# A nanobody against a Bacteroidales inhibitor I9 domain-containing protein

The surface this nanobody covers is a set of strands and neighbouring loops, where hydrophobic side chains lie among charged ones, together with the last residues of the chain. It belongs to an inhibitor I9 domain-containing protein from Bacteroidales.

Target sequence: MDKISFELQREMNSRPFGEFDVIITLMEGVNADSLNLKSYRVLMSNILAARLTAKEVQALAQNEGVEAIEPDAQVGIL

Starting nanobody: EVQLLESGGGEVQPGGSLRLSCAASGFTSSDGLMSWYRQAPGKQREWVSVIHQSGRKYYAESVKGRFTISRDNAKNTLYLQMSSLRAEDTAVYYCAKIVTRMDSEYVYWGQGTLVTVKP

Modelled complex:
């Protein structure tokens, strides 16, 4: 299965020069600093949030320590 | 009010099975990332499994093939089916949910449920 979710790939295709809010799932034991990201937020031990360009998403998908990249989608609270 | 309530913990023999549940309330939908973590005595909390909004599922290597995460969107409930349990699986298991509103991510945790695998 591709590391980049279908939904995120569609967004990048439609806005090739845009920025995308993403959730990144790391493989066990991977240090987030090794990903060479300018900035990110640690949500859980292996789950990060970041705002990336399409080029940055594609580069991140090549990283062996990355398991998944998906959209950081809005969720409502009652 | 937002709430996550774990249940299903208990004592089992090695090789046994348990199903953990996490009932979520206070959200407008079942969307968002949900995850299981565990904390054994004297250790740091460690990730076990995650299910993304897309339904894609990921597991820590130590539980892959033995644990299955699932979600019942109609009941707003997250599950962890645990099988082939080992002594090293003994821990308090925590449910977590990430919600994103505007430019902020919020993480909600449950109180935990204890799983003990007897030697």
């Amino acid at each position: 299965m591709d590391k980049i979710s279908f939904e995120l790939q569609r967004e990048m295709n439609s806005r090739p020069f845009g920025e995308f809010d993403v959730i990144i799932t790391l493989m066990e034991g991977v240090n987030a600093d090794s990903l060479n990201l300018k900035s990110y937020r640690v949500l859980m031990s292996n789950i990060l949030a970041a705002r990336l360009t399409a080029k940055e998403v594609q580069a991140l998908a090549q990283n062996e320590g990355v398991e998944a990249i998906e959209p950081d989608a809005q969720v409502g609270i009652l | 009010e937002v709430q996550l309530l774990e249940s299903g913990g208990g004592e089992v023999q090695p090789g046994g099975s348990l199903r953990l549940s996490c009932a979520a309330s206070g959200f407008t939908s079942s969307d968002g990332l949900m995850s299981w973590y565990r904390q054994a005595p004297g250790k740091q909390r460690e990730w076990v499994s995650v299910i993304h909004q897309s339904g894609r599922k990921y597991y820590a290597e130590s539980v892959k093939g033995r644990f299955t995460i699932s979600r019942d969107n109609a009941k707003n409930t997250l599950y962890l089916q645990m099988s082939s349990l080992r002594a090293e699986d003994t821990a308090v298991y925590y449910c977590a949910k990430i919600v994103t509103r505007m430019d902020s991510e919020y993480v909600y945790w449950g109180q935990g449920t204890l799983v003990t695998v007897k030697p």

All structures and outcomes here are computed rather than measured, and reflect a model's assessment of the interface. Residues are numbered sequentially along each chain, not by an antibody scheme.

## The CDR loops, the target's tail and its strands

What does M102D do in CDR3, where Met102 hydrogen-bonds through its backbone to the target's Gln74?

The variant is predicted to bind more tightly than the start and becomes the running best. Asp102 keeps the backbone bond, and the binder's Thr100 now rests against Gln74 too. Aspartate gains no partner of its own, so the benefit may come from how the loop settles.

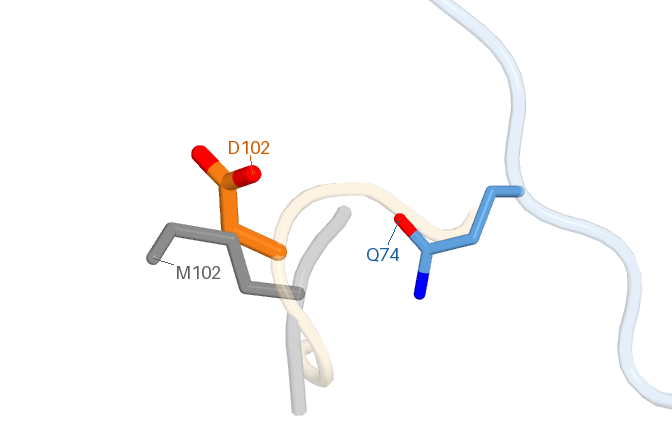
M102D beside the target's Gln74, with the old side chain in gray, the new one in orange and target residues in blue. These views use one predicted model apiece and draw its polar contacts as dashes; the text counts only contacts that most of the models share.

Phe27 in CDR1 only grazes the target's Gly76, Ile77 and Leu78, so what follows from F27D?

Predicted binding is weaker, and the edit is dropped. Asp27 makes no lasting contact. The binder's Val2 leaves Ile77, while its Gly26 and Thr28 lose their backbone-to-backbone hydrogen bonds with Leu78 and Gly76. The ring probably supports the shape in which CDR1 pairs with the target's tail.

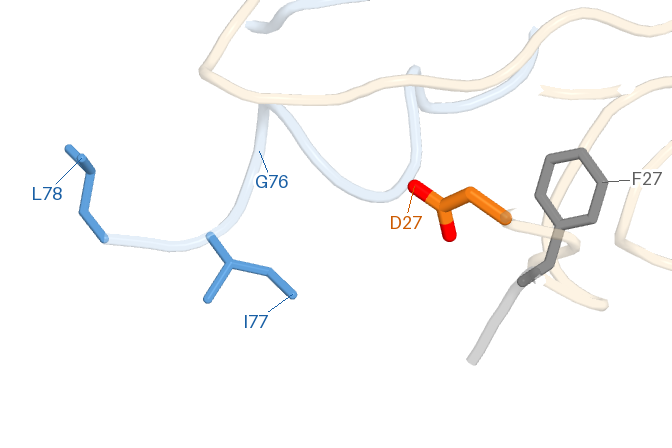
F27D with the target's Gly76, Ile77 and Leu78.

How does A96V fare at the base of CDR3, where Ala96 lightly brushes the target's Met44?

It is predicted to bind more weakly than the running best. Val96 presses against Met44 and the binder's Arg56 reaches the target's Lys3, but the binder's His52 loses its hydrogen bond to the target's Glu70. The added bulk may shift how the nanobody sits.

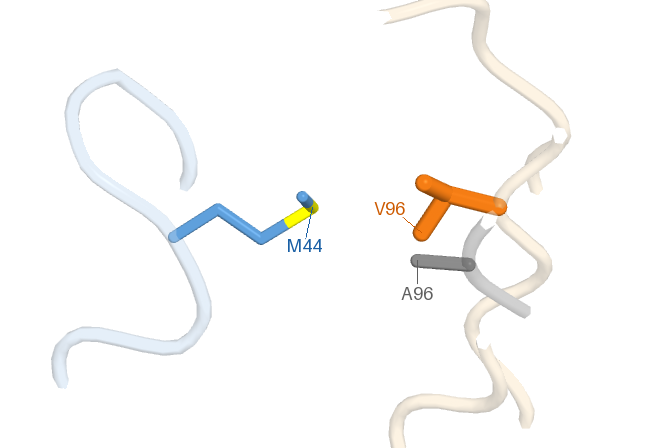
A96V next to the target's Met44.

What happens with H52F, given that His52 in CDR2 hydrogen-bonds to the target's Thr25 and Glu70 and also lies against Glu70?

The model predicts weaker binding, so histidine stays. Phe52 contacts the target's Ile23 and Glu70 but can form neither hydrogen bond. Its large, rigid ring may fit too poorly to repay that loss.

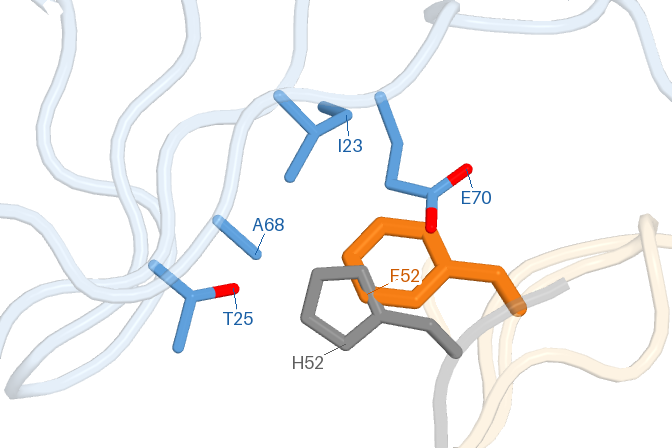
H52F among the target's Ile23, Thr25, Ala68 and Glu70.

What about F27H, which puts a different ring where Phe27 skims the target's Gly76, Ile77 and Leu78?

This variant is predicted to bind far more weakly, and the model cannot place it reliably on the target. Together with F27D, this suggests that CDR1 needs a hydrophobic residue here. The contacts do not explain why histidine costs more than aspartate.

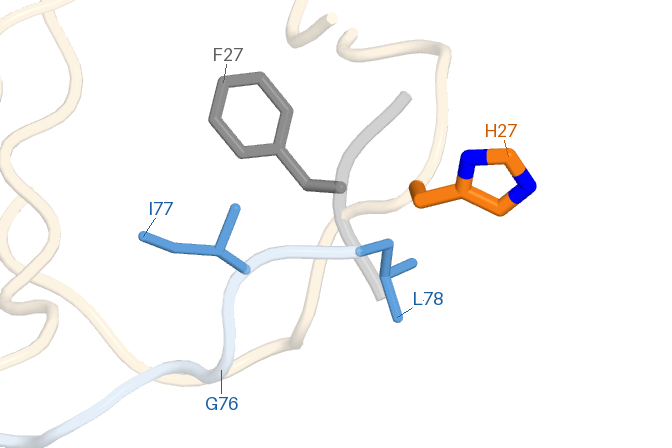
F27H near the target's Gly76, Ile77 and Leu78.

How does A96L compare, with a longer side chain replacing Ala96 and its faint contact with the target's Met44?

Binding is predicted to be weaker than for the running best. Leu96 leans on Met44, and the binder's Phe27 gains contact with the target's Val75 and Ile77, yet the bond from the binder's His52 to the target's Glu70 disappears again. Both larger residues at position 96 seem to add local contact while disturbing the wider fit.

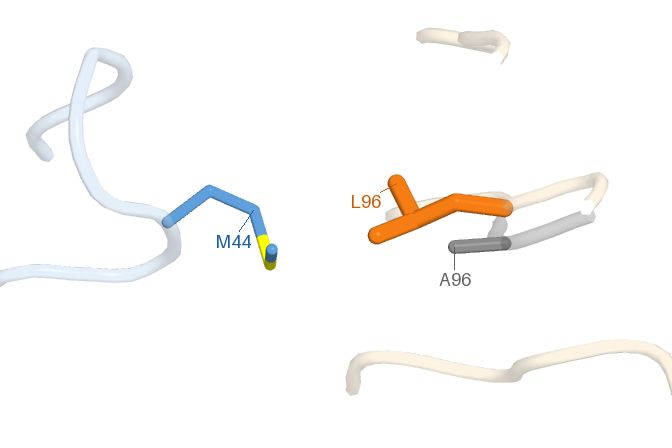
A96L next to the target's Met44.

What comes of H52L, which puts an aliphatic side chain where His52 hydrogen-bonds to the target's Thr25 and Glu70?

The design is predicted to bind far more tightly, and H52L joins M102D in the running best. Leu52 nestles against the target's Ile47 and Glu70. In CDR1, Phe27 gains the target's Val75 and Ile77, and Asp31 gains its Ala73. Meanwhile the binder's Thr28, Leu33 and Tyr37 lose contact with the target's Ile77, Ile47 and Met44, respectively.

The histidine's hydrogen bonds are evidently dispensable. Since phenylalanine is also hydrophobic, the likely difference is shape: the smaller, more flexible leucine may fit this patch as the ring cannot.

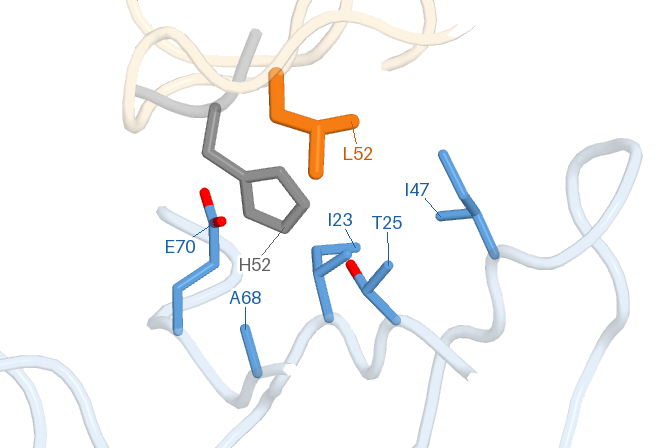
H52L among the target's Ile23, Thr25, Ile47, Ala68 and Glu70.

## CDR2 around the target's Glu70

Gln53 in CDR2 makes only glancing contact with the target's Glu70, Pro71 and Ala73. What is the effect of Q53P?

Far weaker binding is predicted, with no dependable arrangement of the complex. Proline restricts the backbone and removes its amide hydrogen, which could distort the loop between the binder's Leu52 and Ser54, both of which contact Glu70.

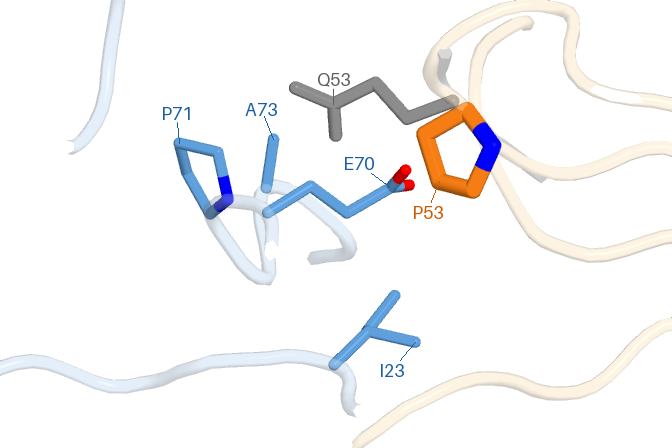
Q53P with the target's Ile23, Glu70, Pro71 and Ala73.

What does S54K do where Ser54 hydrogen-bonds to the target's Glu70 through both backbone and side chain?

The variant is predicted to bind far more weakly, and its position on the target is uncertain. Although lysine complements glutamate in charge, it is probably too long to reproduce the close hydrogen bonding of serine.

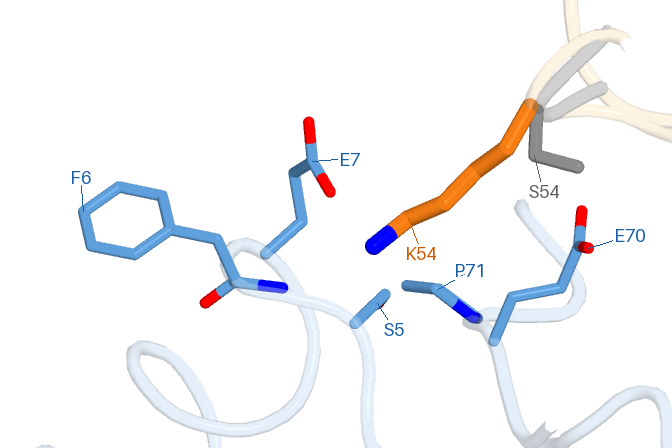
S54K laid onto the earlier design's pose, with the target's Ser5, Phe6, Glu7, Glu70 and Pro71.

How does the design respond to L52D, at the leucine that sits against the target's Ile47 and Glu70?

Predicted binding becomes far weaker, and no convincing complex emerges, so leucine is kept. Aspartate would bring a negative charge next to both a hydrophobic side chain and another acid, a likely mismatch on both counts.

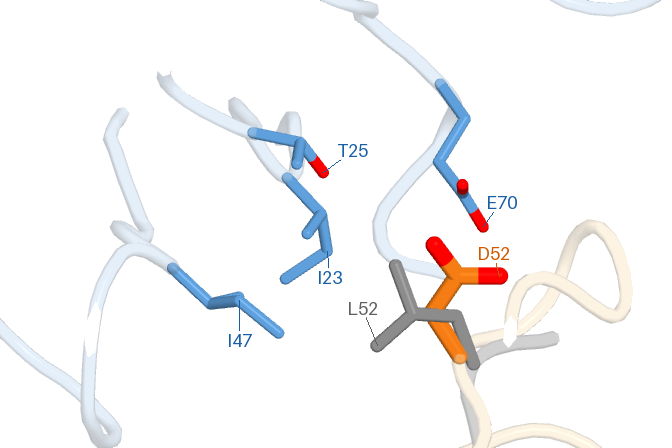
L52D laid onto the earlier design's pose, with the target's Ile23, Thr25, Ile47 and Glu70.

## Along the target's C-terminal stretch

Thr100 in CDR3 touches and hydrogen-bonds to the target's Asp72, and pairs backbones with its Val75. What does T100H change?

It is predicted to bind far more weakly, and the model finds no trustworthy placement. Histidine can form hydrogen bonds, but its ring probably cannot do so within the space that threonine's small hydroxyl-bearing side chain occupies.

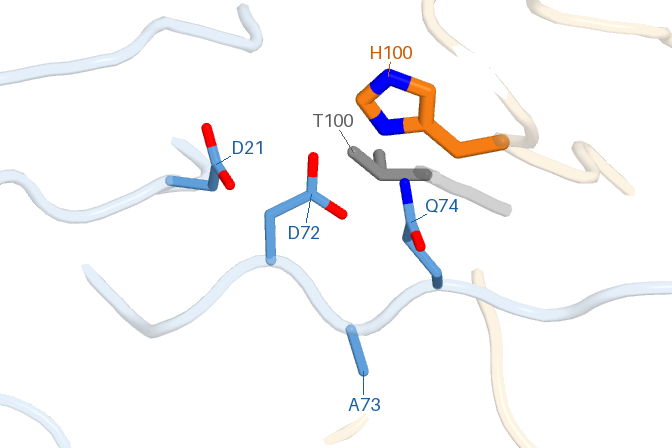
T100H with the target's Asp21, Asp72, Ala73 and Gln74.

What if G26Q adds a side chain to Gly26, the CDR1 residue whose backbone bonds to that of the target's Leu78?

The prediction is for much weaker binding. Gln26 has no stable partner, the binder's Val2 leaves the target's Ile77, and the binder's Thr28 loses its hydrogen bonds to the target's Gly76. Glycine may allow a backbone turn that holds CDR1 in line with the tail.

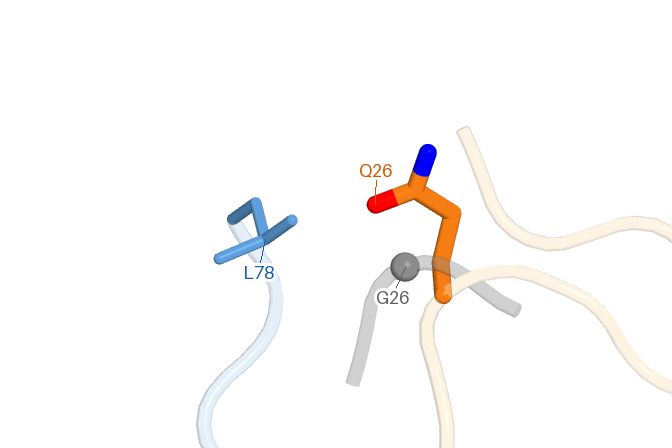
G26Q beside the target's Leu78.

How does the charge reversal R101D play out in CDR3, where Arg101 lies against the target's Val75?

This design is predicted to bind more weakly, so arginine stays. Asp101 only skirts the target from Gln74 to Ile77. The binder's Leu33 moves from the target's Ile23 to Ile47, and the binder's Tyr37 gains contact with the target's Met44 and a hydrogen bond to its Ser45. In CDR1, Phe27 and Asp31 let go of the target's Ile77 and Ala73. Arginine's long side chain may help to position the tail.

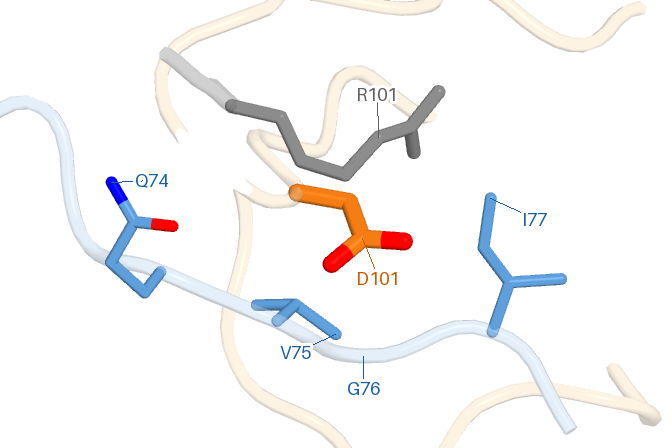
R101D, with the old binder laid onto the new pose, beside the target's Gln74, Val75, Gly76 and Ile77.

## The target's charged side chains

Arg56 in CDR2 forms a salt bridge with the target's Glu67 and touches its Ala68. Where does R56D lead?

It leads to far weaker predicted binding, without a well-defined complex. The edit removes the salt bridge's positive partner and would put an acid near the target's Glu67 and Glu70, so repulsion is a plausible cause.

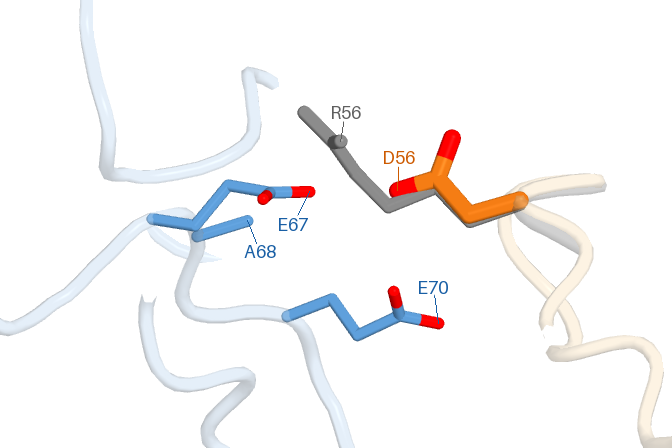
R56D laid onto the earlier design's pose, with the target's Glu67, Ala68 and Glu70.

What does D103E do in CDR3, where Asp103 forms a salt bridge with the target's Arg51 and sits near the like charge of its Asp21?

The variant is predicted to bind more tightly and becomes the running best. Glu103 keeps the salt bridge, lies against Arg51 and adds a backbone hydrogen bond to the target's Arg41. It is also no longer close to Asp21. The extra methylene apparently lets the acid reach its partner with less repulsion.

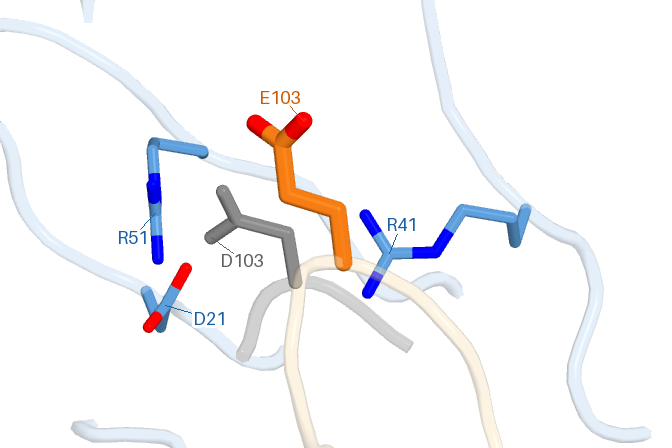
D103E with the target's Asp21, Arg41 and Arg51.

What results from T100D, at the threonine that touches and hydrogen-bonds to the target's Asp72?

Binding is predicted to be far weaker, the complex cannot be modelled with confidence, and threonine stays. Aspartate would replace a hydrogen-bond donor with a charge that repels Asp72. As histidine also fares badly, the position seems to need both a donor and a compact shape.

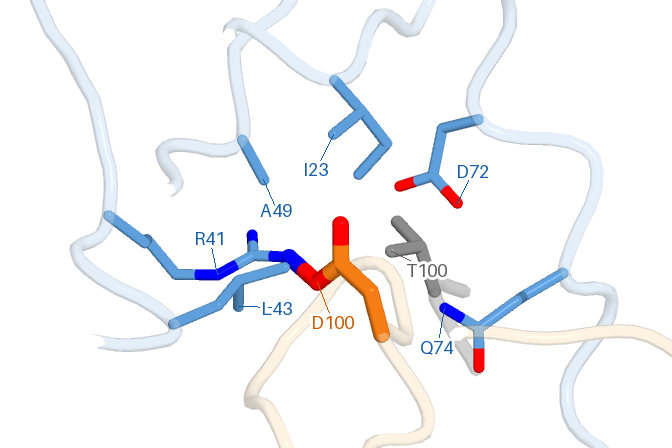
T100D with the target's Ile23, Arg41, Leu43, Ala49, Asp72 and Gln74.

## The whole interface

The best design overall carries M102D+H52L+D103E. It is predicted to bind far more tightly than the start, and its interface is modelled with confidence.

Final nanobody: EVQLLESGGGEVQPGGSLRLSCAASGFTSSDGLMSWYRQAPGKQREWVSVILQSGRKYYAESVKGRFTISRDNAKNTLYLQMSSLRAEDTAVYYCAKIVTRDESEYVYWGQGTLVTVKP

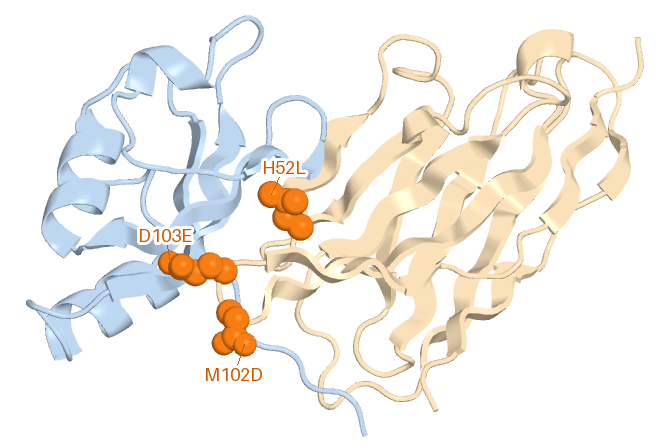
The final complex, with the target in pale blue, the binder in pale orange and the side chains that differ from the start as orange spheres.

What, then, does this target want from a binder? In CDR2, the predictions favor a medium-sized aliphatic side chain, Leu52, against the target's Ile47. Beside it they favor the small donor Ser54 for the target's Glu70 and the positive Arg56 for its Glu67.

In CDR3, they favor Thr100 facing the target's Asp72, arginine over aspartate at position 101, aspartate over methionine at 102, and the longer acid Glu103 for the target's Arg51. In CDR1, Gly26 and the hydrophobic Phe27 appear to sustain backbone pairing with the target's tail.

The predictions argue against aspartate at binder positions 27, 52, 56 and 100, histidine at 27 or 100, phenylalanine at 52, proline at 53, and added bulk at 26, 54 or 96. A light contact is no sign that a residue is free to change, since it may shape the loop that carries its neighbours to the target.